# Recognition of a Death-on-Curing Family Protein by a Minibinder

The target is a bacterial protein of the death-on-curing family, a group known for its roles in toxin–antitoxin systems. Its binding site is a largely helical surface that mixes nonpolar and charged side chains and is bordered by loops. A 93-residue minibinder meets it with helices 1 and 4.

Target sequence: MTPLQSFGGQDLYPSLIDKAVRLAFGLIKNHPFIDGNKRIGTHAMLVFLALNGVELSYTDNEMIAIILSVAAGQVDESGLRAWIDEHLL

Starting binder: MNLKEFSKKKIKIAILILEEEARFAGDKEAAKLAKKLAKMKKSKKGRKKAAKLLKKYLKKQGKRSGSDYEAEFFEFAIELVGESSEELAEELQ

All structures and binding effects here are computed, and experiments might show something different. Each candidate carries substitutions in the binder and is compared with the baseline, the best design up to that point.

## Charged and aromatic contacts of the two helices

Phe73Trp with Glu91Leu probably leaves the binder holding the target far less tightly, and no reliable pose is predicted. In the baseline, Phe73 rests against the target's Leu27, Asn37 and Ile40, while Glu91 forms a salt bridge with its Lys19. Tryptophan needs more room and leucine cannot pair with a charge, so either could be responsible.

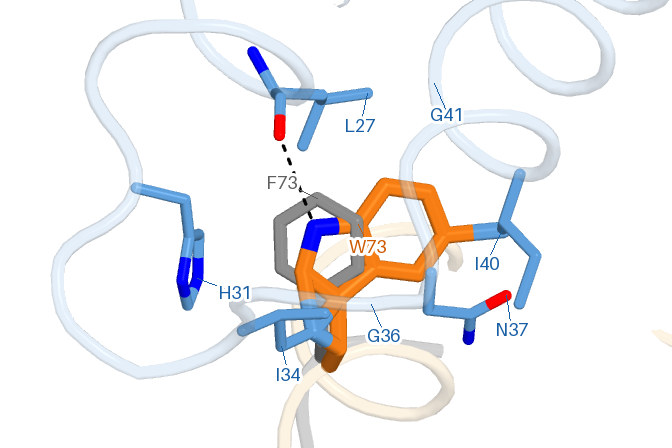
Phe73Trp near target Leu27, Asn37 and Ile40, with the old side chain gray, the new one orange and target residues blue. These views use one predicted model apiece and draw its polar contacts as dashes; only those that persist from model to model count as bonds in the text.

One would expect the Glu20Leu, Glu21Phe and Glu70Gln variant to bind much more weakly than the baseline. Its placement is uncertain. The original Glu20 and Glu21 both hydrogen-bond to target His43, and Glu21 also pairs with target Arg39. Nonpolar replacements can do neither, although the change at position 70 may contribute too.

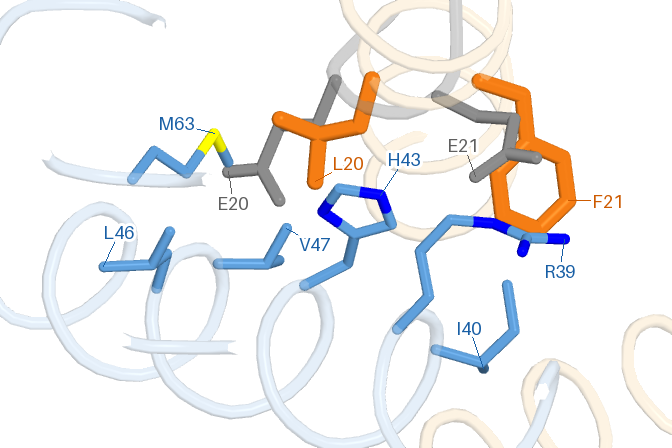
Glu20Leu and Glu21Phe, overlaid on the baseline pose, near target Arg39, His43 and Leu46.

The model suggests that Glu21Gln with Ala89Gly leaves affinity far lower than before, with no settled binding mode. Glutamine keeps the shape of Glu21 but lacks the charge that complements target Arg39. Ala89 has no steady target contact, though glycine could loosen its helix.

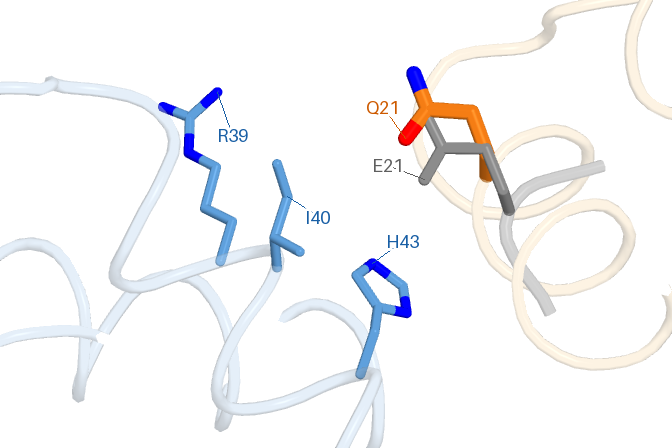
Glu21Gln beside target Arg39, Ile40 and His43.

Glu21Tyr with Glu91Gln probably weakens binding greatly, and the predicted complex is unreliable. Together they remove the acidic partners of target Arg39 and Lys19, so the cost of each cannot be separated.

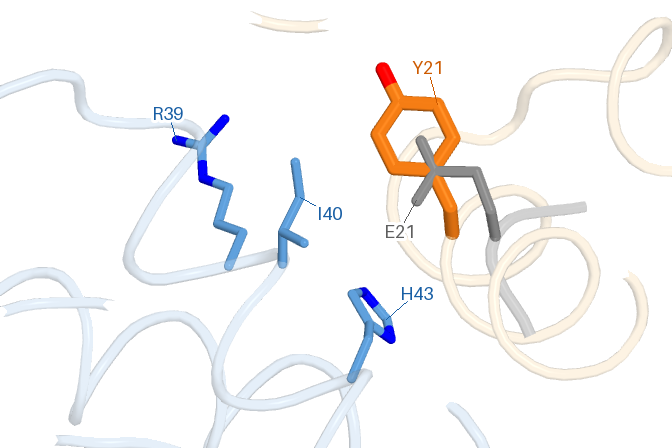
Glu21Tyr beside target Arg39, Ile40 and His43.

One would expect Glu70Leu alone to bind far more weakly than the baseline. Glu70 only grazes target Gly36, and the variant has no dependable pose, so the contacts do not explain this result.

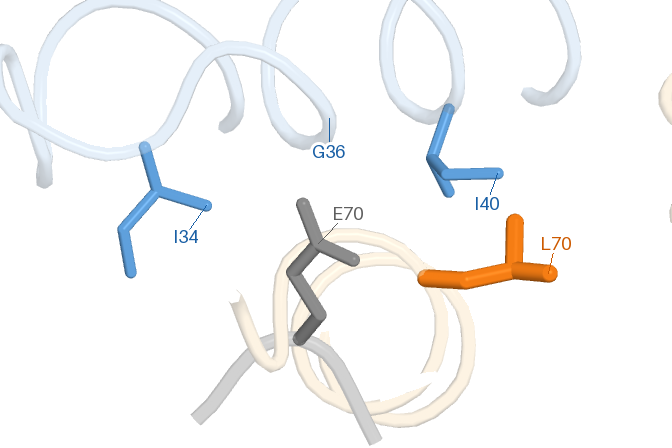
Glu70Leu, overlaid on the baseline pose, near target Ile34, Gly36 and Ile40.

## Helix 1 and the surface around target His43

The model suggests that Glu20Arg with Leu80His raises affinity, and this candidate becomes the baseline. Arg20 gives up the hydrogen bond to target His43 but lies along His43 and Val47. His80 keeps leucine's contacts with target Leu23 and Leu27, and the binder's Phe73 now reaches target Ile34. Neither substitution can be credited alone.

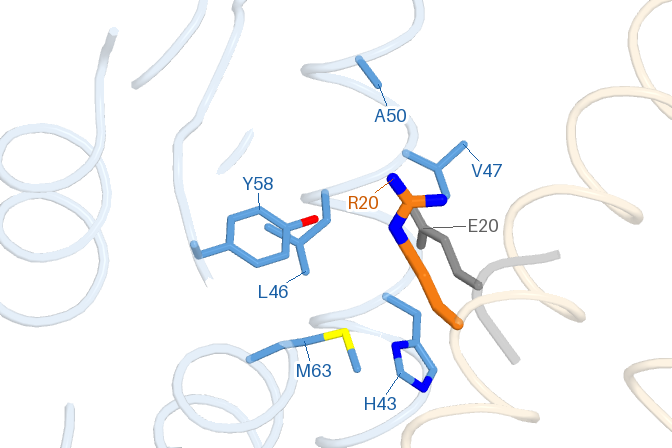
Glu20Arg near target His43, Leu46 and Val47.

Glu21Val probably leaves the binder much more loosely bound, with no convincing pose predicted. Valine is short and nonpolar, unable to form the salt bridge to target Arg39 or the hydrogen bond to His43. As the only change, it points directly to the importance of Glu21.

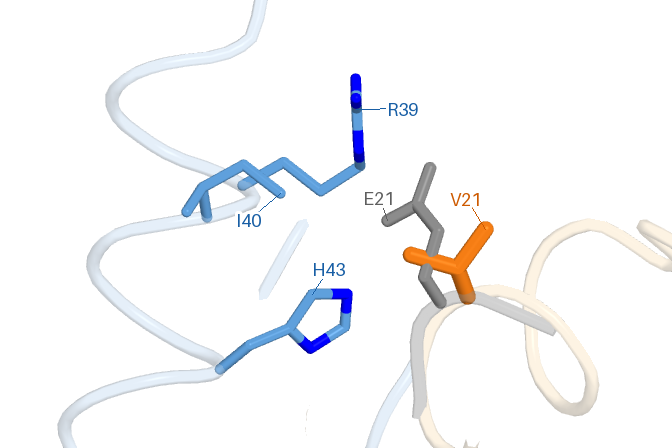
Glu21Val, overlaid on the baseline pose, beside target Arg39, Ile40 and His43.

One would expect the Arg20Met and Glu70Asp variant to bind about as tightly as the baseline, which is retained. Met20 keeps contact with target His43 and exchanges Val47 for Leu46. Glu70, which in this baseline pairs with target Arg39, gives way to an aspartate that makes a backbone hydrogen bond with target Asn37. The exchanges appear to balance.

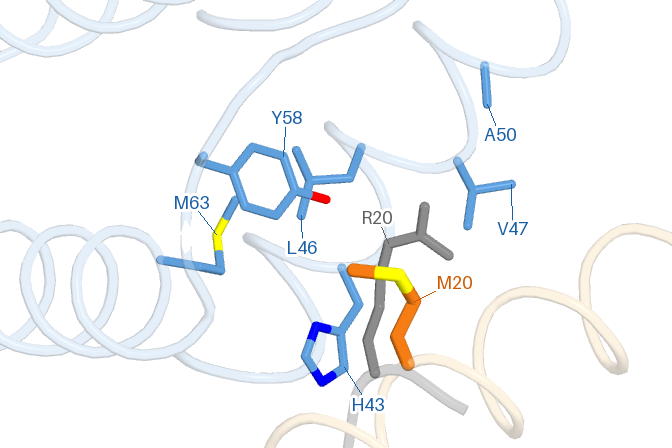
Arg20Met near target His43, Leu46 and Val47.

The model suggests that Glu21Ile leaves affinity far lower, without a well-defined complex. Isoleucine offers more nonpolar surface than valine, but this apparently cannot replace a carboxylate facing target Arg39 and His43.

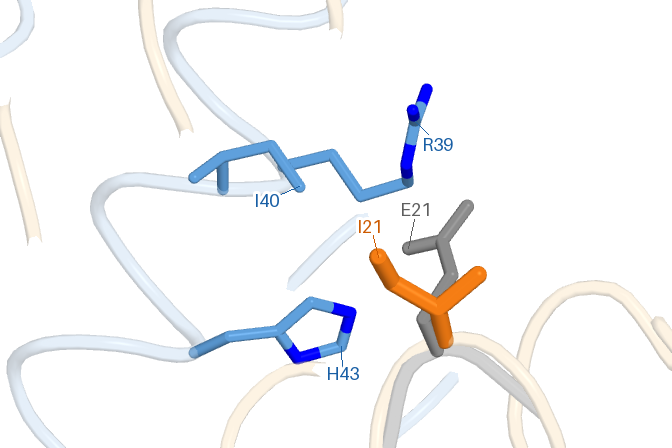
Glu21Ile, overlaid on the baseline pose, beside target Arg39, Ile40 and His43.

## Helix 4 and the loop bearing target Ile34

Phe73Trp with Ser84Leu probably loosens binding in the modelled complex. Trp73 retains target Leu27, His31 and Asn37 but loses Ile34 and Ile40, suggesting that the larger ring fits less well. Leu84 adds target Lys19 and Leu23 to serine's contact with Phe48. Contacts also shift along helix 1, so the cause remains uncertain.

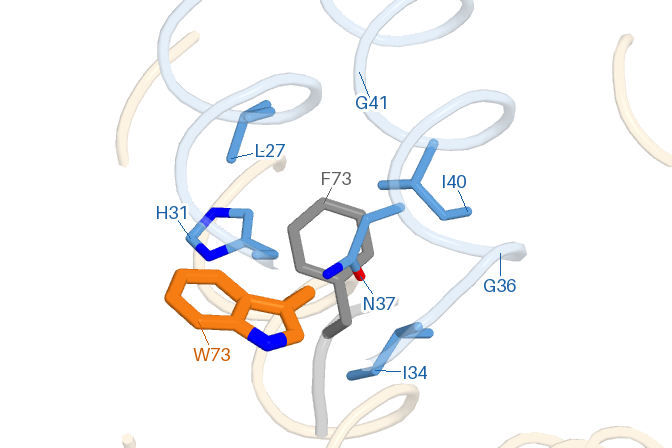
Phe73Trp among target Leu27, His31, Ile34, Asn37 and Ile40.

One would expect the Glu21Leu, Phe76Lys and Ala77Pro variant to bind far more weakly, and it has no reliable placement. It loses the Glu21 carboxylate, replaces a ring lying against target Leu27 and His31 with a charge, and puts proline inside helix 4. Any of these could be costly.

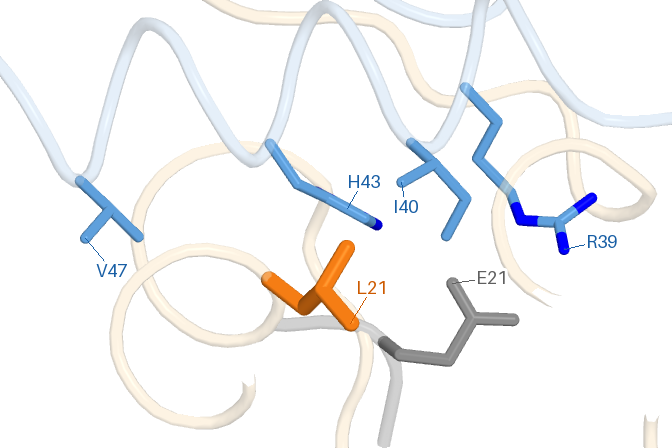
Glu21Leu, overlaid on the baseline pose, near target Arg39, Ile40 and His43.

The model suggests that Arg20Gln with Tyr69Glu leaves affinity much lower than before. Gln20 touches target His43 and Leu46 rather than His43 and Val47, and Glu69 still meets target Ile34, as tyrosine does. Elsewhere, the binder's Arg23 loses target Asp60, and its Phe24 trades target Arg39 and Ile67 for Asp60. These shifts do not readily explain so large a drop.

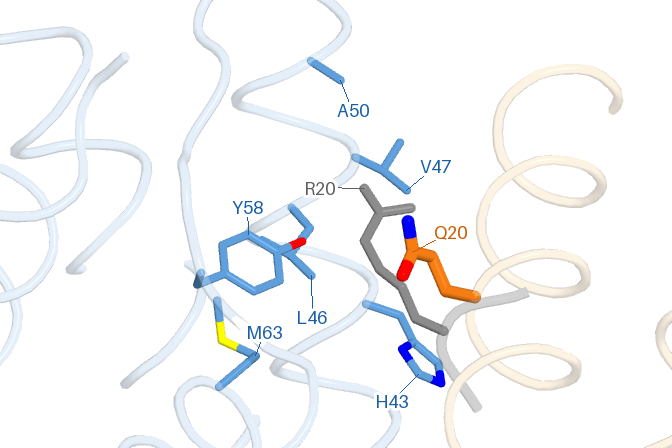
Arg20Gln near target His43, Leu46 and Val47.

Arg20Tyr with Ser84Glu probably leaves the binder less tightly bound, according to the prediction. Tyr20 adds target Leu46 to arginine's contacts, and Glu84 gains a salt bridge with target Lys19. However, the binder's Arg23 loses target Asp60, and its Phe24 moves from target Arg39 and Ile64 to Asp60 and Met63. That rearrangement may outweigh the local gains.

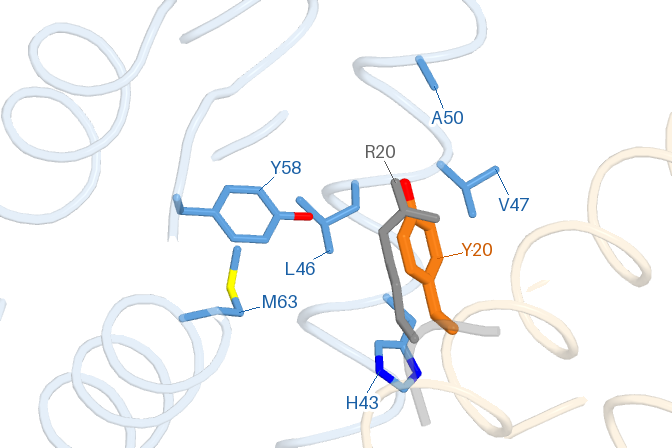
Arg20Tyr near target His43, Leu46 and Val47.

One would expect Tyr69Arg to bind more tightly than the baseline, and it is carried forward. Tyrosine touches target Ile34, whereas arginine also reaches Phe33, plausibly because its long, flexible chain can follow the loop. The binder's Ile17, Arg20 and Phe74 gain contacts with target His43, Leu46 and Ile40, respectively, while its Phe24 leaves His43.

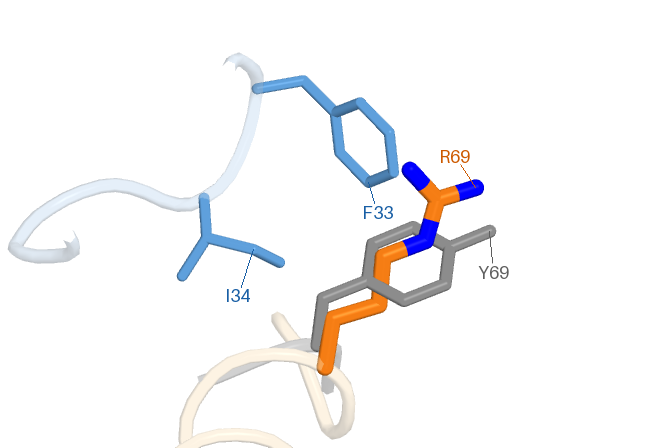
Tyr69Arg beside target Phe33 and Ile34.

## The target helix from Arg39 to Asn52

The model suggests that Ile17Phe, Arg20Glu and Ser85Asn together raise affinity, making this candidate the baseline. Phe17 adds target Ala44 to isoleucine's contacts with His43 and Val47, perhaps covering the helix face more fully. The restored Glu20 lies against target His43, Leu46 and Met63 but loses Val47. Asn85 preserves serine's hydrogen bond to target Asn52. The gain belongs to the combination.

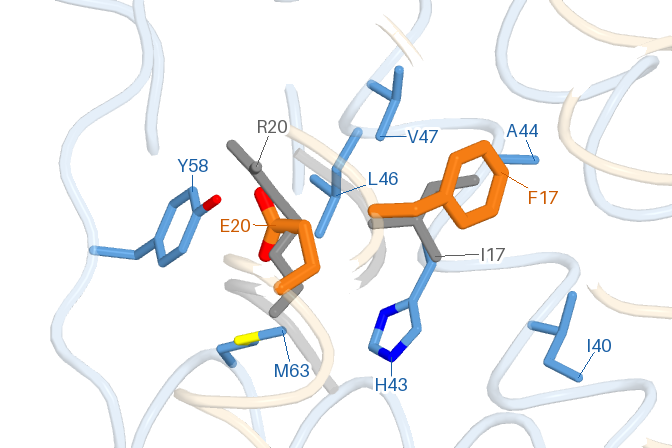
Arg20Glu and Ile17Phe near target His43, Ala44, Leu46, Val47 and Met63.

Phe73Leu with Val81Lys probably weakens binding greatly, and no dependable pose is predicted. Leucine may be too small to span the target patch that Phe73 covers, from Leu27 to Ile40. Lysine brings a long, charged side chain to where valine meets target Ala44.

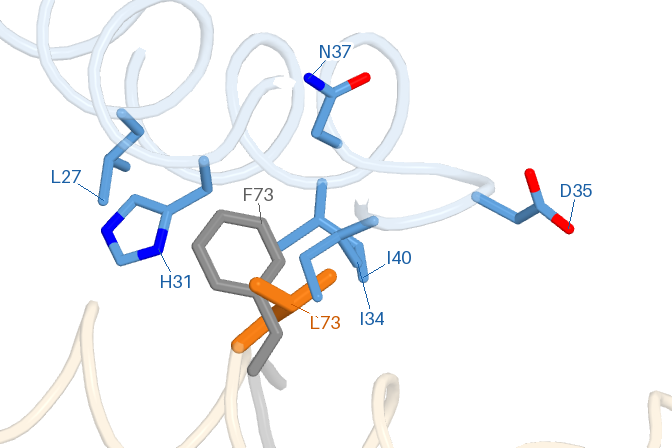
Phe73Leu, overlaid on the baseline pose, among target Leu27, His31, Ile34, Asn37 and Ile40.

One would expect the Phe17Leu, Glu21Arg and Glu91Gln variant to bind far more weakly, with its position unresolved. Leu17 removes the ring over target His43, Ala44 and Val47. Arg21 would set a positive charge against target Arg39, and Gln91 forfeits the salt bridge with target Lys19. Their effects cannot be separated.

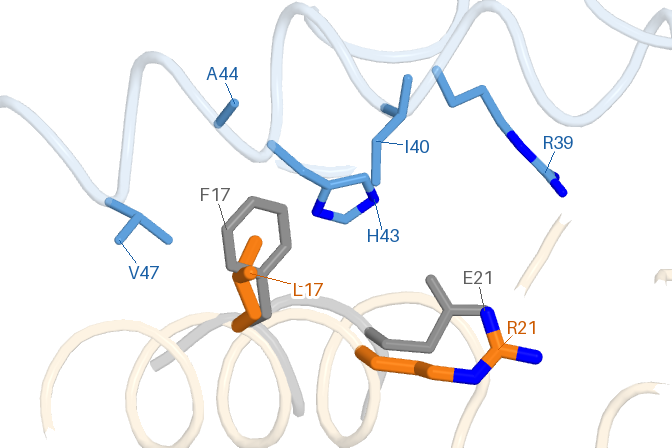
Phe17Leu and Glu21Arg near target Arg39, His43, Ala44 and Val47.

## The complete interface

The best design carries Ile17Phe, Tyr69Arg, Leu80His and Ser85Asn, with position 20 back at glutamate. It is predicted to bind far better than the starting design, and its interface is modelled with confidence.

Final binder: MNLKEFSKKKIKIAILFLEEEARFAGDKEAAKLAKKLAKMKKSKKGRKKAAKLLKKYLKKQGKRSGSDREAEFFEFAIEHVGESNEELAEELQ

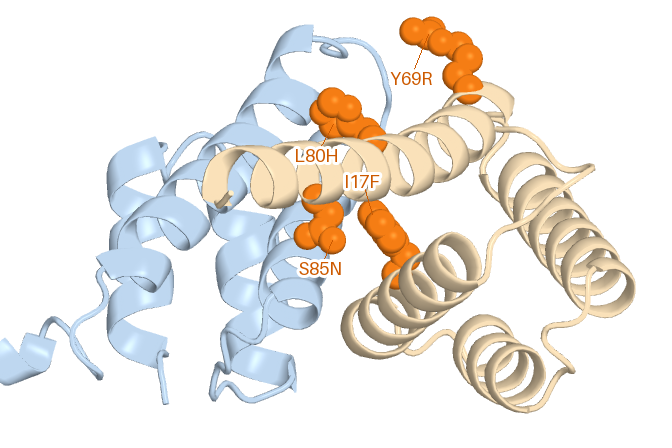
The final complex, with the target pale blue, the binder pale orange and side chains that differ from the start as orange spheres.

On helix 1, the predictions most clearly favor Glu21, which pairs with target Arg39 and hydrogen-bonds to His43. Every candidate replacing it fares much worse. Nonpolar packing surrounds this anchor: Leu16 meets target Val47 and Leu51, Phe17 covers His43 to Val47, and Phe24 reaches Ile64, Ile67 and Leu68. Position 20 appears more tolerant, since glutamate, arginine and methionine all occur in competitive designs.

On helix 4, the predictions favor Arg69 against the target's Ile34 loop and an acidic residue at position 70, near target Arg39 and Asn37. The best design also keeps Phe73 and Phe76 over target Leu27 and His31, compact Val81 against Ala44, a hydrogen-bonding residue at 85 for Asn52, and Glu87 and Glu91 paired with Lys19. The evidence for these comes from combined substitutions or contacts alone.

The predictions argue most firmly against nonpolar residues at binder positions 21 and 70. More tentatively, they disfavor resizing Phe73, neutralizing Glu91, or placing lysine or proline in the nonpolar face of helix 4.